An arginine jutted from a helix of Ribonuclease 3 from Chloroflexota, facing both an acidic and a basic side chain of the starting nanobody.

Target sequence: MMKHSDSQLRRIERALGVDFADIGLLERALVHDSFLAEFPGVFEESNERLEFLGDSVLDLVVAEELTRRYPGRPEGALTQMRASLVDKVALAGVGRRLGLGEWLVMGKGETEIGGAERESNLANAFEALLGALFLDGGYEAAREFSLCVMRDELDVVADMESPPRHPKSLLHEAAMERGFPPPEYEEVERLGSDHAPTFVAQAILNGRPMGRGEGGSKQAAEAEAAREALQALQ

Starting nanobody: EVKLVESGGGLVQPGGSLRLSCAASGFTHPPSVLGWYRQTPGKQRDLVADITIAGVGKYGDSVKGRFTISRDNTKNTVYLQMNSLKPEDTAVYYCAAEYVNEEDETYWGQGTQVTVSS

Folding the sequences together gives this model.
Amino acid sequence: MMKHSDSQLRRIERALGVDFADIGLLERALVHDSFLAEFPGVFEESNERLEFLGDSVLDLVVAEELTRRYPGRPEGALTQMRASLVDKVALAGVGRRLGLGEWLVMGKGETEIGGAERESNLANAFEALLGALFLDGGYEAAREFSLCVMRDELDVVADMESPPRHPKSLLHEAAMERGFPPPEYEEVERLGSDHAPTFVAQAILNGRPMGRGEGGSKQAAEAEAAREALQALQ
Amino acid sequence: EVKLVESGGGLVQPGGSLRLSCAASGFTHPPSVLGWYRQTPGKQRDLVADITIAGVGKYGDSVKGRFTISRDNTKNTVYLQMNSLKPEDTAVYYCAAEYVNEEDETYWGQGTQVTVSS
């Protein structure tokens, strides 16, 4: 691929749905280091530094969005979800869907061996594009673009198997989603002997009893009450 | 082989609605831009609306607020919802698929007639 003209860069910008104040940042995001090797002096640097920056920007955008979407998921689950969204295969898929390979500025050798379809090249160019957007328009520009083009991947990650979460935390989330006050719990009975009691608790959601549970401790009974309340909300 | 097939055209009264569909096939990856153009006899094709792979829509001034473009990447289909139709919307509507590459390739459908008349 030869160097893009300014008019070609503006058409690429339009196709991506972004608006660069400094179009040179978009140009740099598309430059593979093989081009520098074959055509020294045309560009001062490849997209590698933009990729470095974009990797961090993408991690932040995805972490922020997952935290916002899934306030009841534990850190371990969020970490696994983020890892699946930002691994090289996933990012290559996004880059391929955007058609980035047709716009990469590469050496002839790299082009001839299929560089436009190579997963690492596609993933790196996507991250470099995010780095360029961040430098040009700040976090919000990079965030808006990332969430838009990764919408399908973000929707699918919701179905990932995750570690069990505490039912009380999940019920708290369900209450917040519905605009209700935080759930309350009451001990309604204590069964068994004084030395081995069984606790019975009730979960109160928006002033209504919604679940009842038993356990060998107050905590266990409340967790079961929360679990039943979650089922009742379905 | 690249093909674009339009549907949904027809005759409608002023103030009415139509929904155009265009199914795209034969592409190795989604087009950079999918869009609708229209042409009346003796005039050039004018952009009605287009939508990028990122989901960003652009509309001609005369249709803003009345028409809505959308795309379904799983079906490789672009839609044009046309509301509050006027006689001046009468035209042949063409689906277009654009790639931004060295040749700036544009592919066209065969067109579908939209007639707005009482």

That arginine, target R14, formed a salt bridge with binder D50 and lay close to binder K58. Of the binding loops, CDR1 reached target R97 and E102, CDR2 followed target R14 to G17, and CDR3 met target R11, I12 and W103. Numbering is sequential along each chain, without an antibody scheme. All structures and binding outcomes here were computed, not measured.

## Mutant 1: V100Q

Binder V100, in CDR3, rested against target R11, I12 and W103, with a backbone hydrogen bond to W103. The V100Q mutant's predicted grip was looser than the starting design's. It could not be placed reliably, but a polar amide may have suited the greasy surface of I12 and W103 poorly.

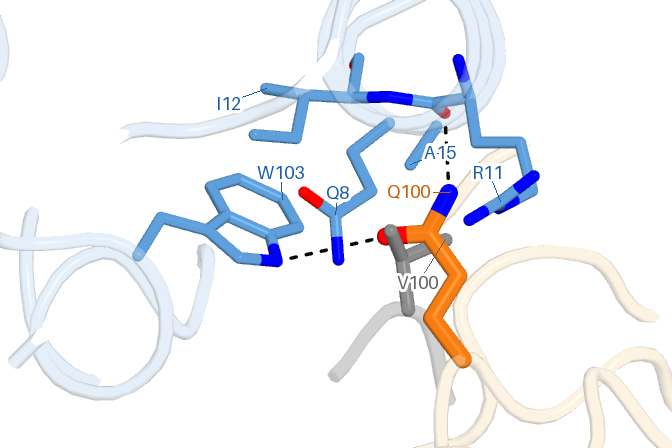
V100Q near target R11, I12 and W103, with the old side chain gray, the new one orange and target residues blue. Dashes in these pictures mark polar contacts in a single prediction; the discussion ignores those that don't recur across predictions.

## Mutant 2: T52L

In CDR2, binder T52 lay against target R14 and A15. With leucine there, modelled binding dropped. No dependable pose emerged, though the longer side chain plausibly lacked room beside the helix.

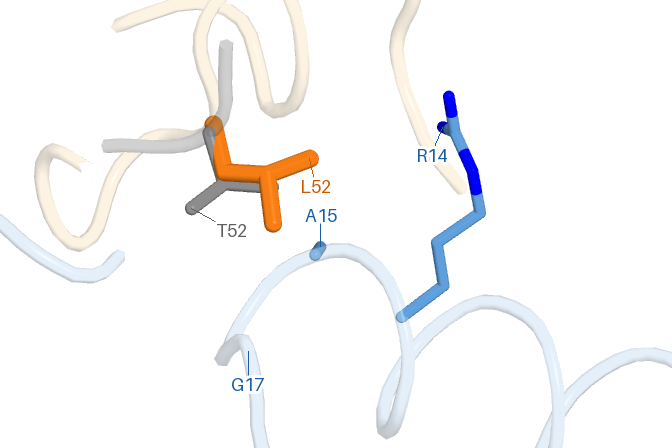
T52L beside target R14, A15 and G17.

## Mutant 3: T52S

T52S removed a methyl group from the same threonine while keeping its hydroxyl. Predicted affinity was about unchanged, and the swap was not kept. Serine only grazed target R14 to G17. Binder E98 gained a salt bridge to target R14 while binder H29 lost target E102, so gains and losses may have cancelled.

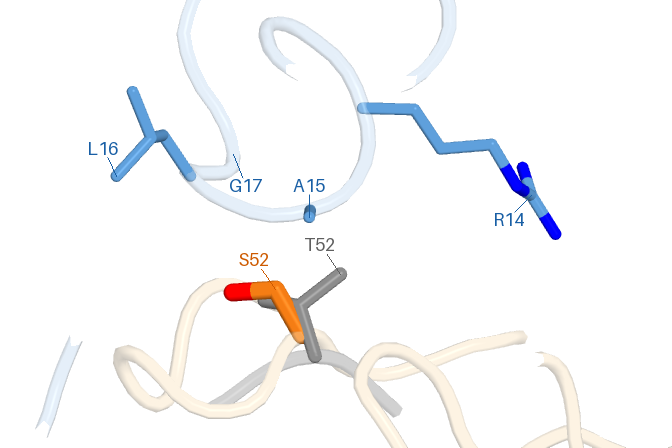
T52S beside target R14, A15, L16 and G17.

## Mutant 4: T52Y, K58Y, N101H

Tyrosines replaced binder T52 and K58, both near target R14, and histidine replaced N101, which brushed target E102 from CDR3. The modelled grip loosened. The pose was uncertain, but crowding at position 52 could have outweighed any relief from removing a positive charge near R14.

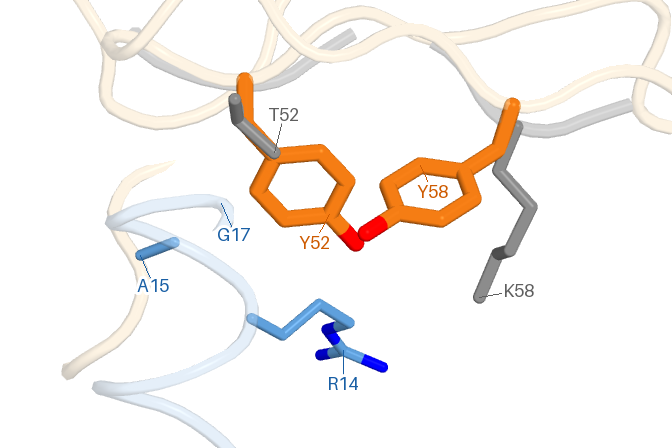
T52Y and K58Y near target R14, A15 and G17.

## Mutant 5: V100D

V100D put a carboxylate where valine had met target R11, I12 and W103. Binding fell in the prediction, and no trustworthy pose resulted. As with glutamine, the likely cost was stripping water from a polar group to press it against a largely nonpolar patch.

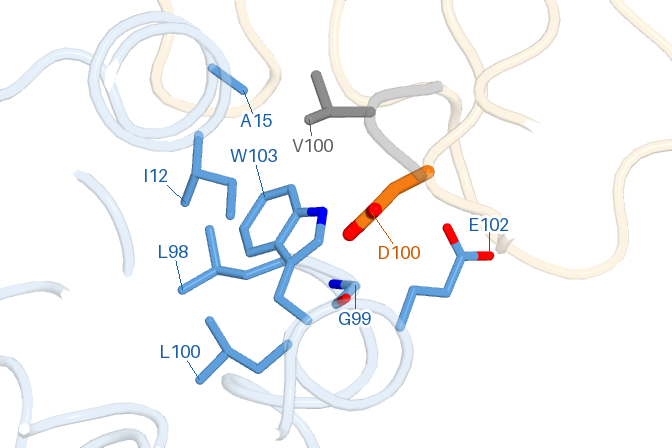
V100D, laid onto the earlier design's pose, near target I12, A15, L98 and W103.

## Mutant 6: P30D, T52Y, E102M

Before these swaps, binder P30 touched target R97, T52 touched target R14 and A15, and the binder's own E102 touched target M1. Computed affinity was reduced. Without a reliable pose no single swap could be blamed, although a bulky residue at position 52 was again a suspect.

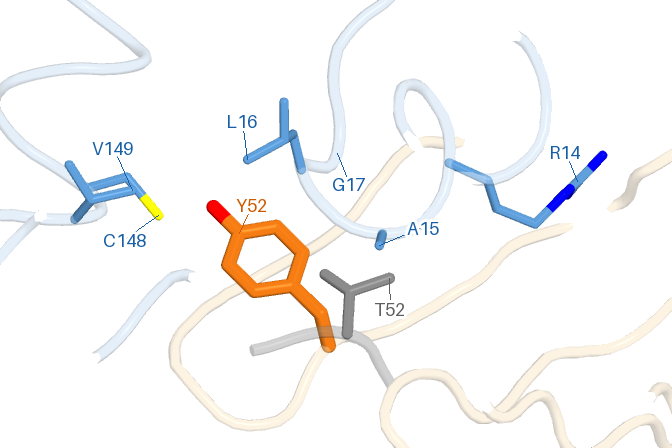
T52Y among target R14 to G17, C148 and V149.

## Mutant 7: V33F

Binder V33, in CDR1, had no lasting contact with the target. The V33F mutant's predicted grip was tighter, and it became the best design so far. The ring lay against target R14 and A15, probably filling space that valine could not reach. Elsewhere, binder E98 gained a salt bridge to target R11, while V100 lost target I12.

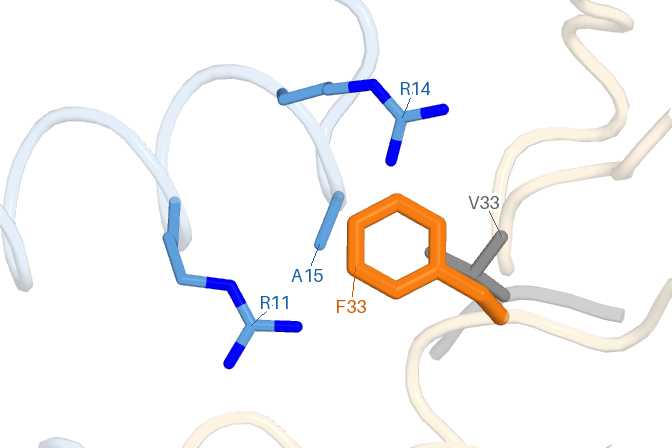
V33F beside target R11, R14 and A15.

## Mutant 8: I53V

With F33 in place, I53V shortened a CDR2 residue that leaned on target L98. Modelled binding rose, and this swap was also carried forward. Valine kept L98 and added target A15, whose backbone now formed hydrogen bonds with binder T52 and the backbone of binder A54. The smaller side chain seemingly let the loop settle closer.

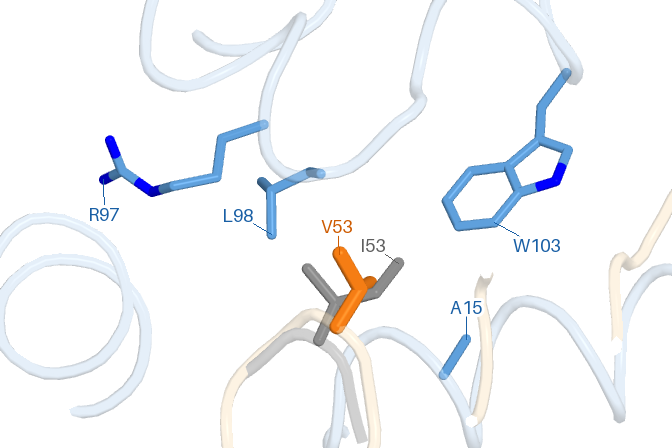
I53V near target A15, R97, L98 and W103.

## Mutant 9: F33M

F33M replaced the ring that now covered target R11, R14 and A15. Expected affinity was reduced, so phenylalanine stayed. Methionine held only A15, and binder A54 lost its backbone hydrogen bond. A flat ring probably matched the long arginine side chains better than a flexible thioether did.

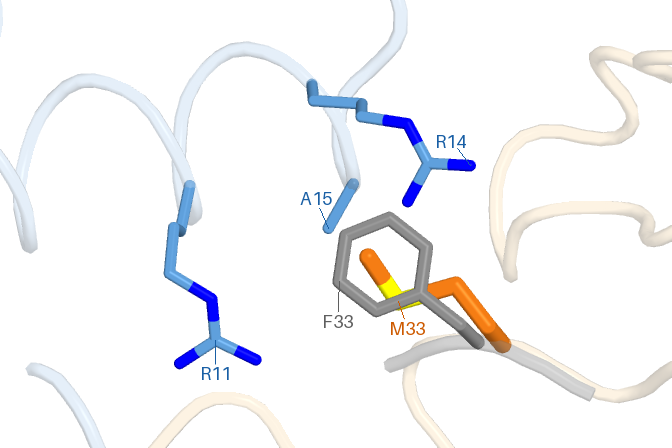
F33M beside target R11, R14 and A15.

## Mutant 10: H29F, T52S, E98M

Binder H29 touched target E102, T52 hydrogen-bonded to the backbone of target A15, and E98 paired with target R11. After all three swaps the predicted grip was tighter, making this the best design so far.

F29 spread across target R96, G99, G101, E102, A116 and E117, and binder T28 and Y99 gained contacts too. S52 kept the hydrogen bond, while M98 made no steady contact. The ring's broad packing was a plausible contributor, but this mutant alone could not divide the credit.

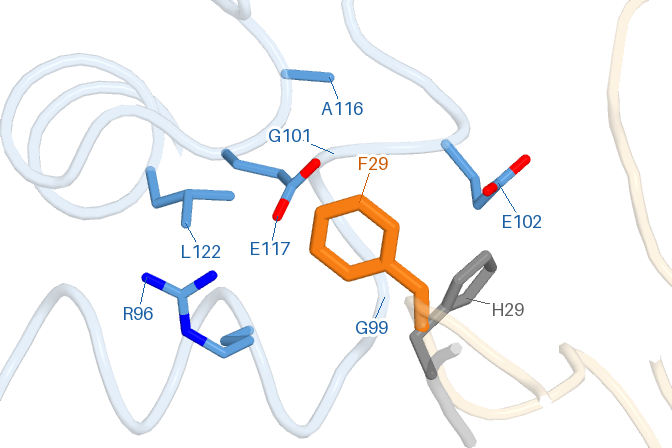
H29F among target R96, G99, G101, E102, A116 and E117.

## Mutant 11: A54I, E102L, D104W

Binder A54 met target A15 and L16, binder E102 touched target M2, and D104 had a hydrogen bond to target Q8 and a salt bridge to R11. With hydrophobic replacements at all three, computed affinity declined. I54 kept L16 but lost the backbone bond to A15, L102 met target H4, and W104 merely rested on R11. Added bulk apparently did not repay the lost polar bonds.

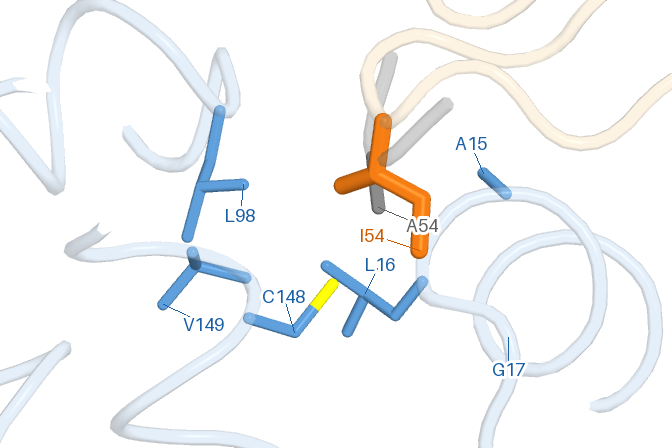
A54I near target A15, L16, L98 and V149.

## Mutant 12: F29I, S52D, D104S

These swaps altered the binder's ring beside target G99 and G101, its hydroxyl at target A15, and its charged partner for target R11. The modelled grip was far looser. No pose could be trusted, so the cause stayed open, though each of the three loops may have lost a useful contact.

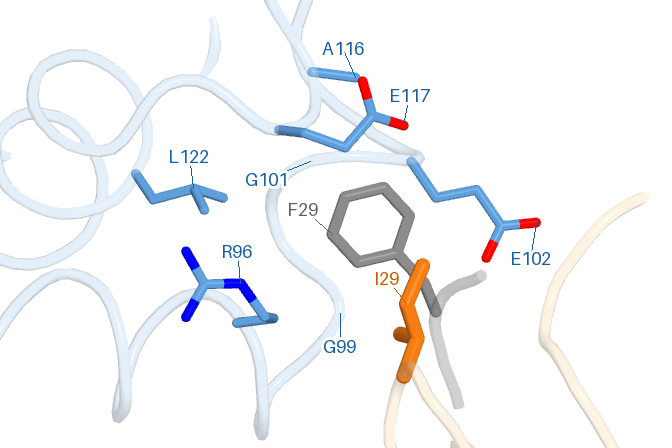
F29I among target R96, G99, G101, E102 and E117.

## Mutant 13: F29H

F29H restored histidine where phenylalanine spanned the patch around target G99 and G101, leaving binder S52 and M98 in place. Predicted binding dropped. Histidine reached only target E102, with a hydrogen bond, and binder T28 and Y99 lost their packing. This isolated position 29 and suggested that broad nonpolar contact was worth more there than the hydrogen bond.

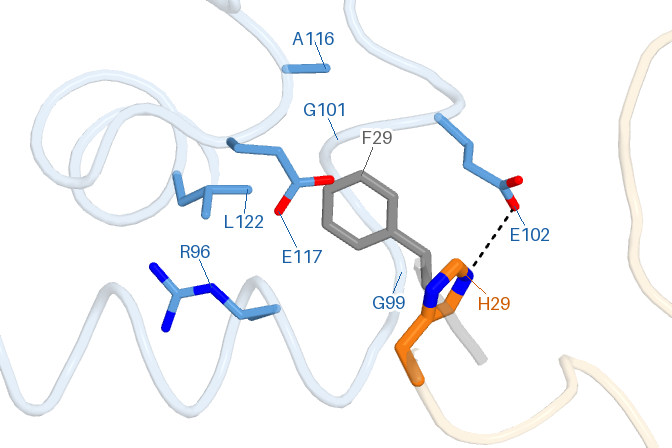
F29H among target R96, G99, G101, E102 and E117.

## Mutant 14: A54G, Y99D, E102D

In the best design so far, binder A54 rested on target L16, Y99 on target E102, and binder E102 on target M2. Expected affinity after these swaps was greatly reduced. Glycine kept the backbone bond to target A15 but lost L16, and D102 had no stable partner. D99 gained a backbone hydrogen bond to target R11 but sat near target E102, so repulsion probably compounded the lost packing.

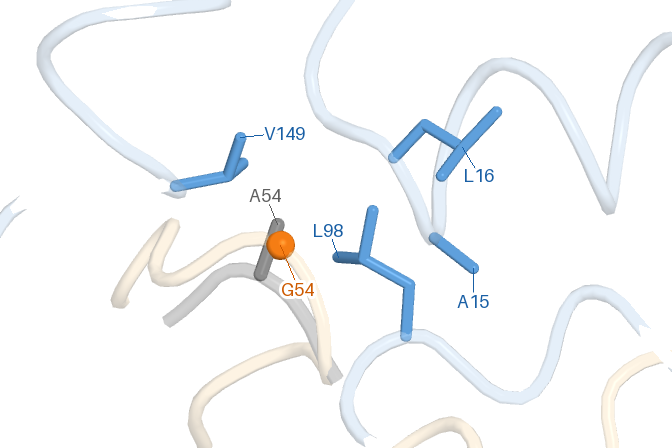
A54G near target A15, L16, L98 and V149.

## Mutant 15: P30D, Y99H, V100W

Binder P30 lay against target R97, Y99 against target E102, and V100 against target Q8, R11 and I12. This mutant's predicted grip was much looser. D30 lost R97, and nearby binder T28 and F29 shed contacts, even as H99 and W100 both hydrogen-bonded to target R11 and E102. The richer CDR3 contacts may have come at the price of unseating CDR1.

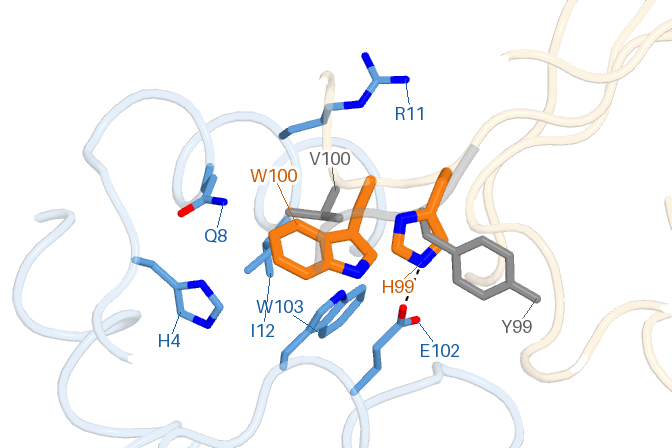
V100W and Y99H near target Q8, R11, I12, E102 and W103.

## Mutant 16: D50Y

D50Y replaced the CDR2 aspartate paired with target R14. Binding fell in the model, and aspartate was retained. Tyrosine found no steady contact, so the missing salt bridge was the simplest explanation. Binder T28 also lost target E117, and F29 lost target R96 and G99. The previous two mutants shared those losses, which were therefore not specific to this swap.

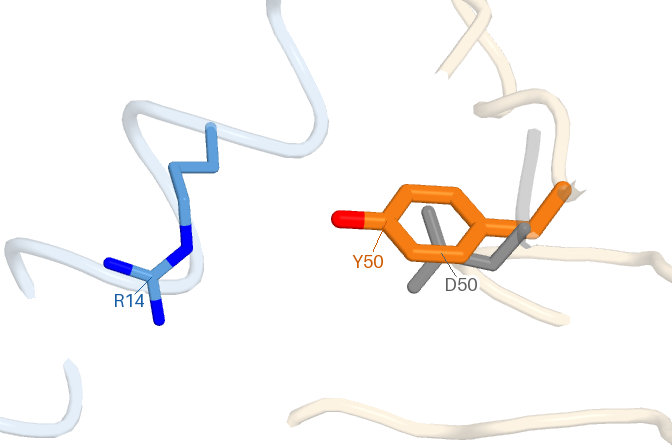
D50Y beside target R14.

## What the predictions favored

The best design overall was mutant 10, carrying H29F, V33F, T52S, I53V and E98M. It was predicted to bind far better than the start, and its interface was modelled with confidence.

Final nanobody: EVKLVESGGGLVQPGGSLRLSCAASGFTFPPSFLGWYRQTPGKQRDLVADISVAGVGKYGDSVKGRFTISRDNTKNTVYLQMNSLKPEDTAVYYCAAMYVNEEDETYWGQGTQVTVSS

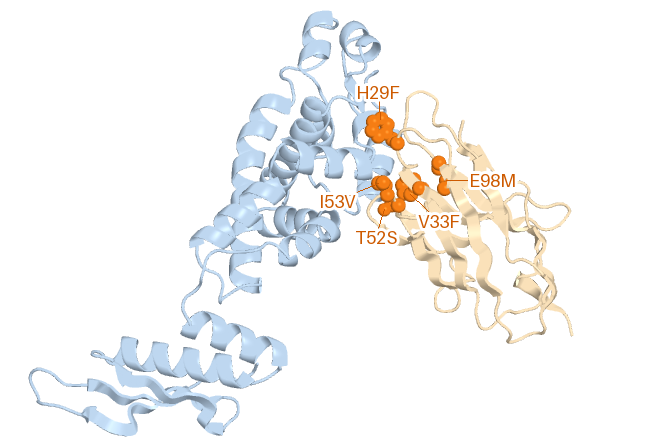
The final complex, with the target pale blue, the binder pale orange and side chains that differ from the start as orange spheres.

In CDR1, the predictions favored phenylalanine at position 29, over the patch around target G99 and G101, and at 33, against target R14 and A15. In CDR2 they favored small residues close to target A15: serine or threonine at 52, valine at 53 and, on evidence from combined swaps only, alanine at 54. In CDR3, compact, nonpolar V100 suited the surface near target I12.

Acidic binder residues answered the target's arginines, D50 at R14 and D104 at R11, although only D50 was tested alone. Support for binder P30 and Y99 likewise came from combined swaps, and M98 was never shown to help by itself.

The predictions argued against bulk at binder position 52, polar side chains at 100, and giving up either ring or the salt bridge to target R14. More tentatively, they also disfavored a negative charge beside target E102.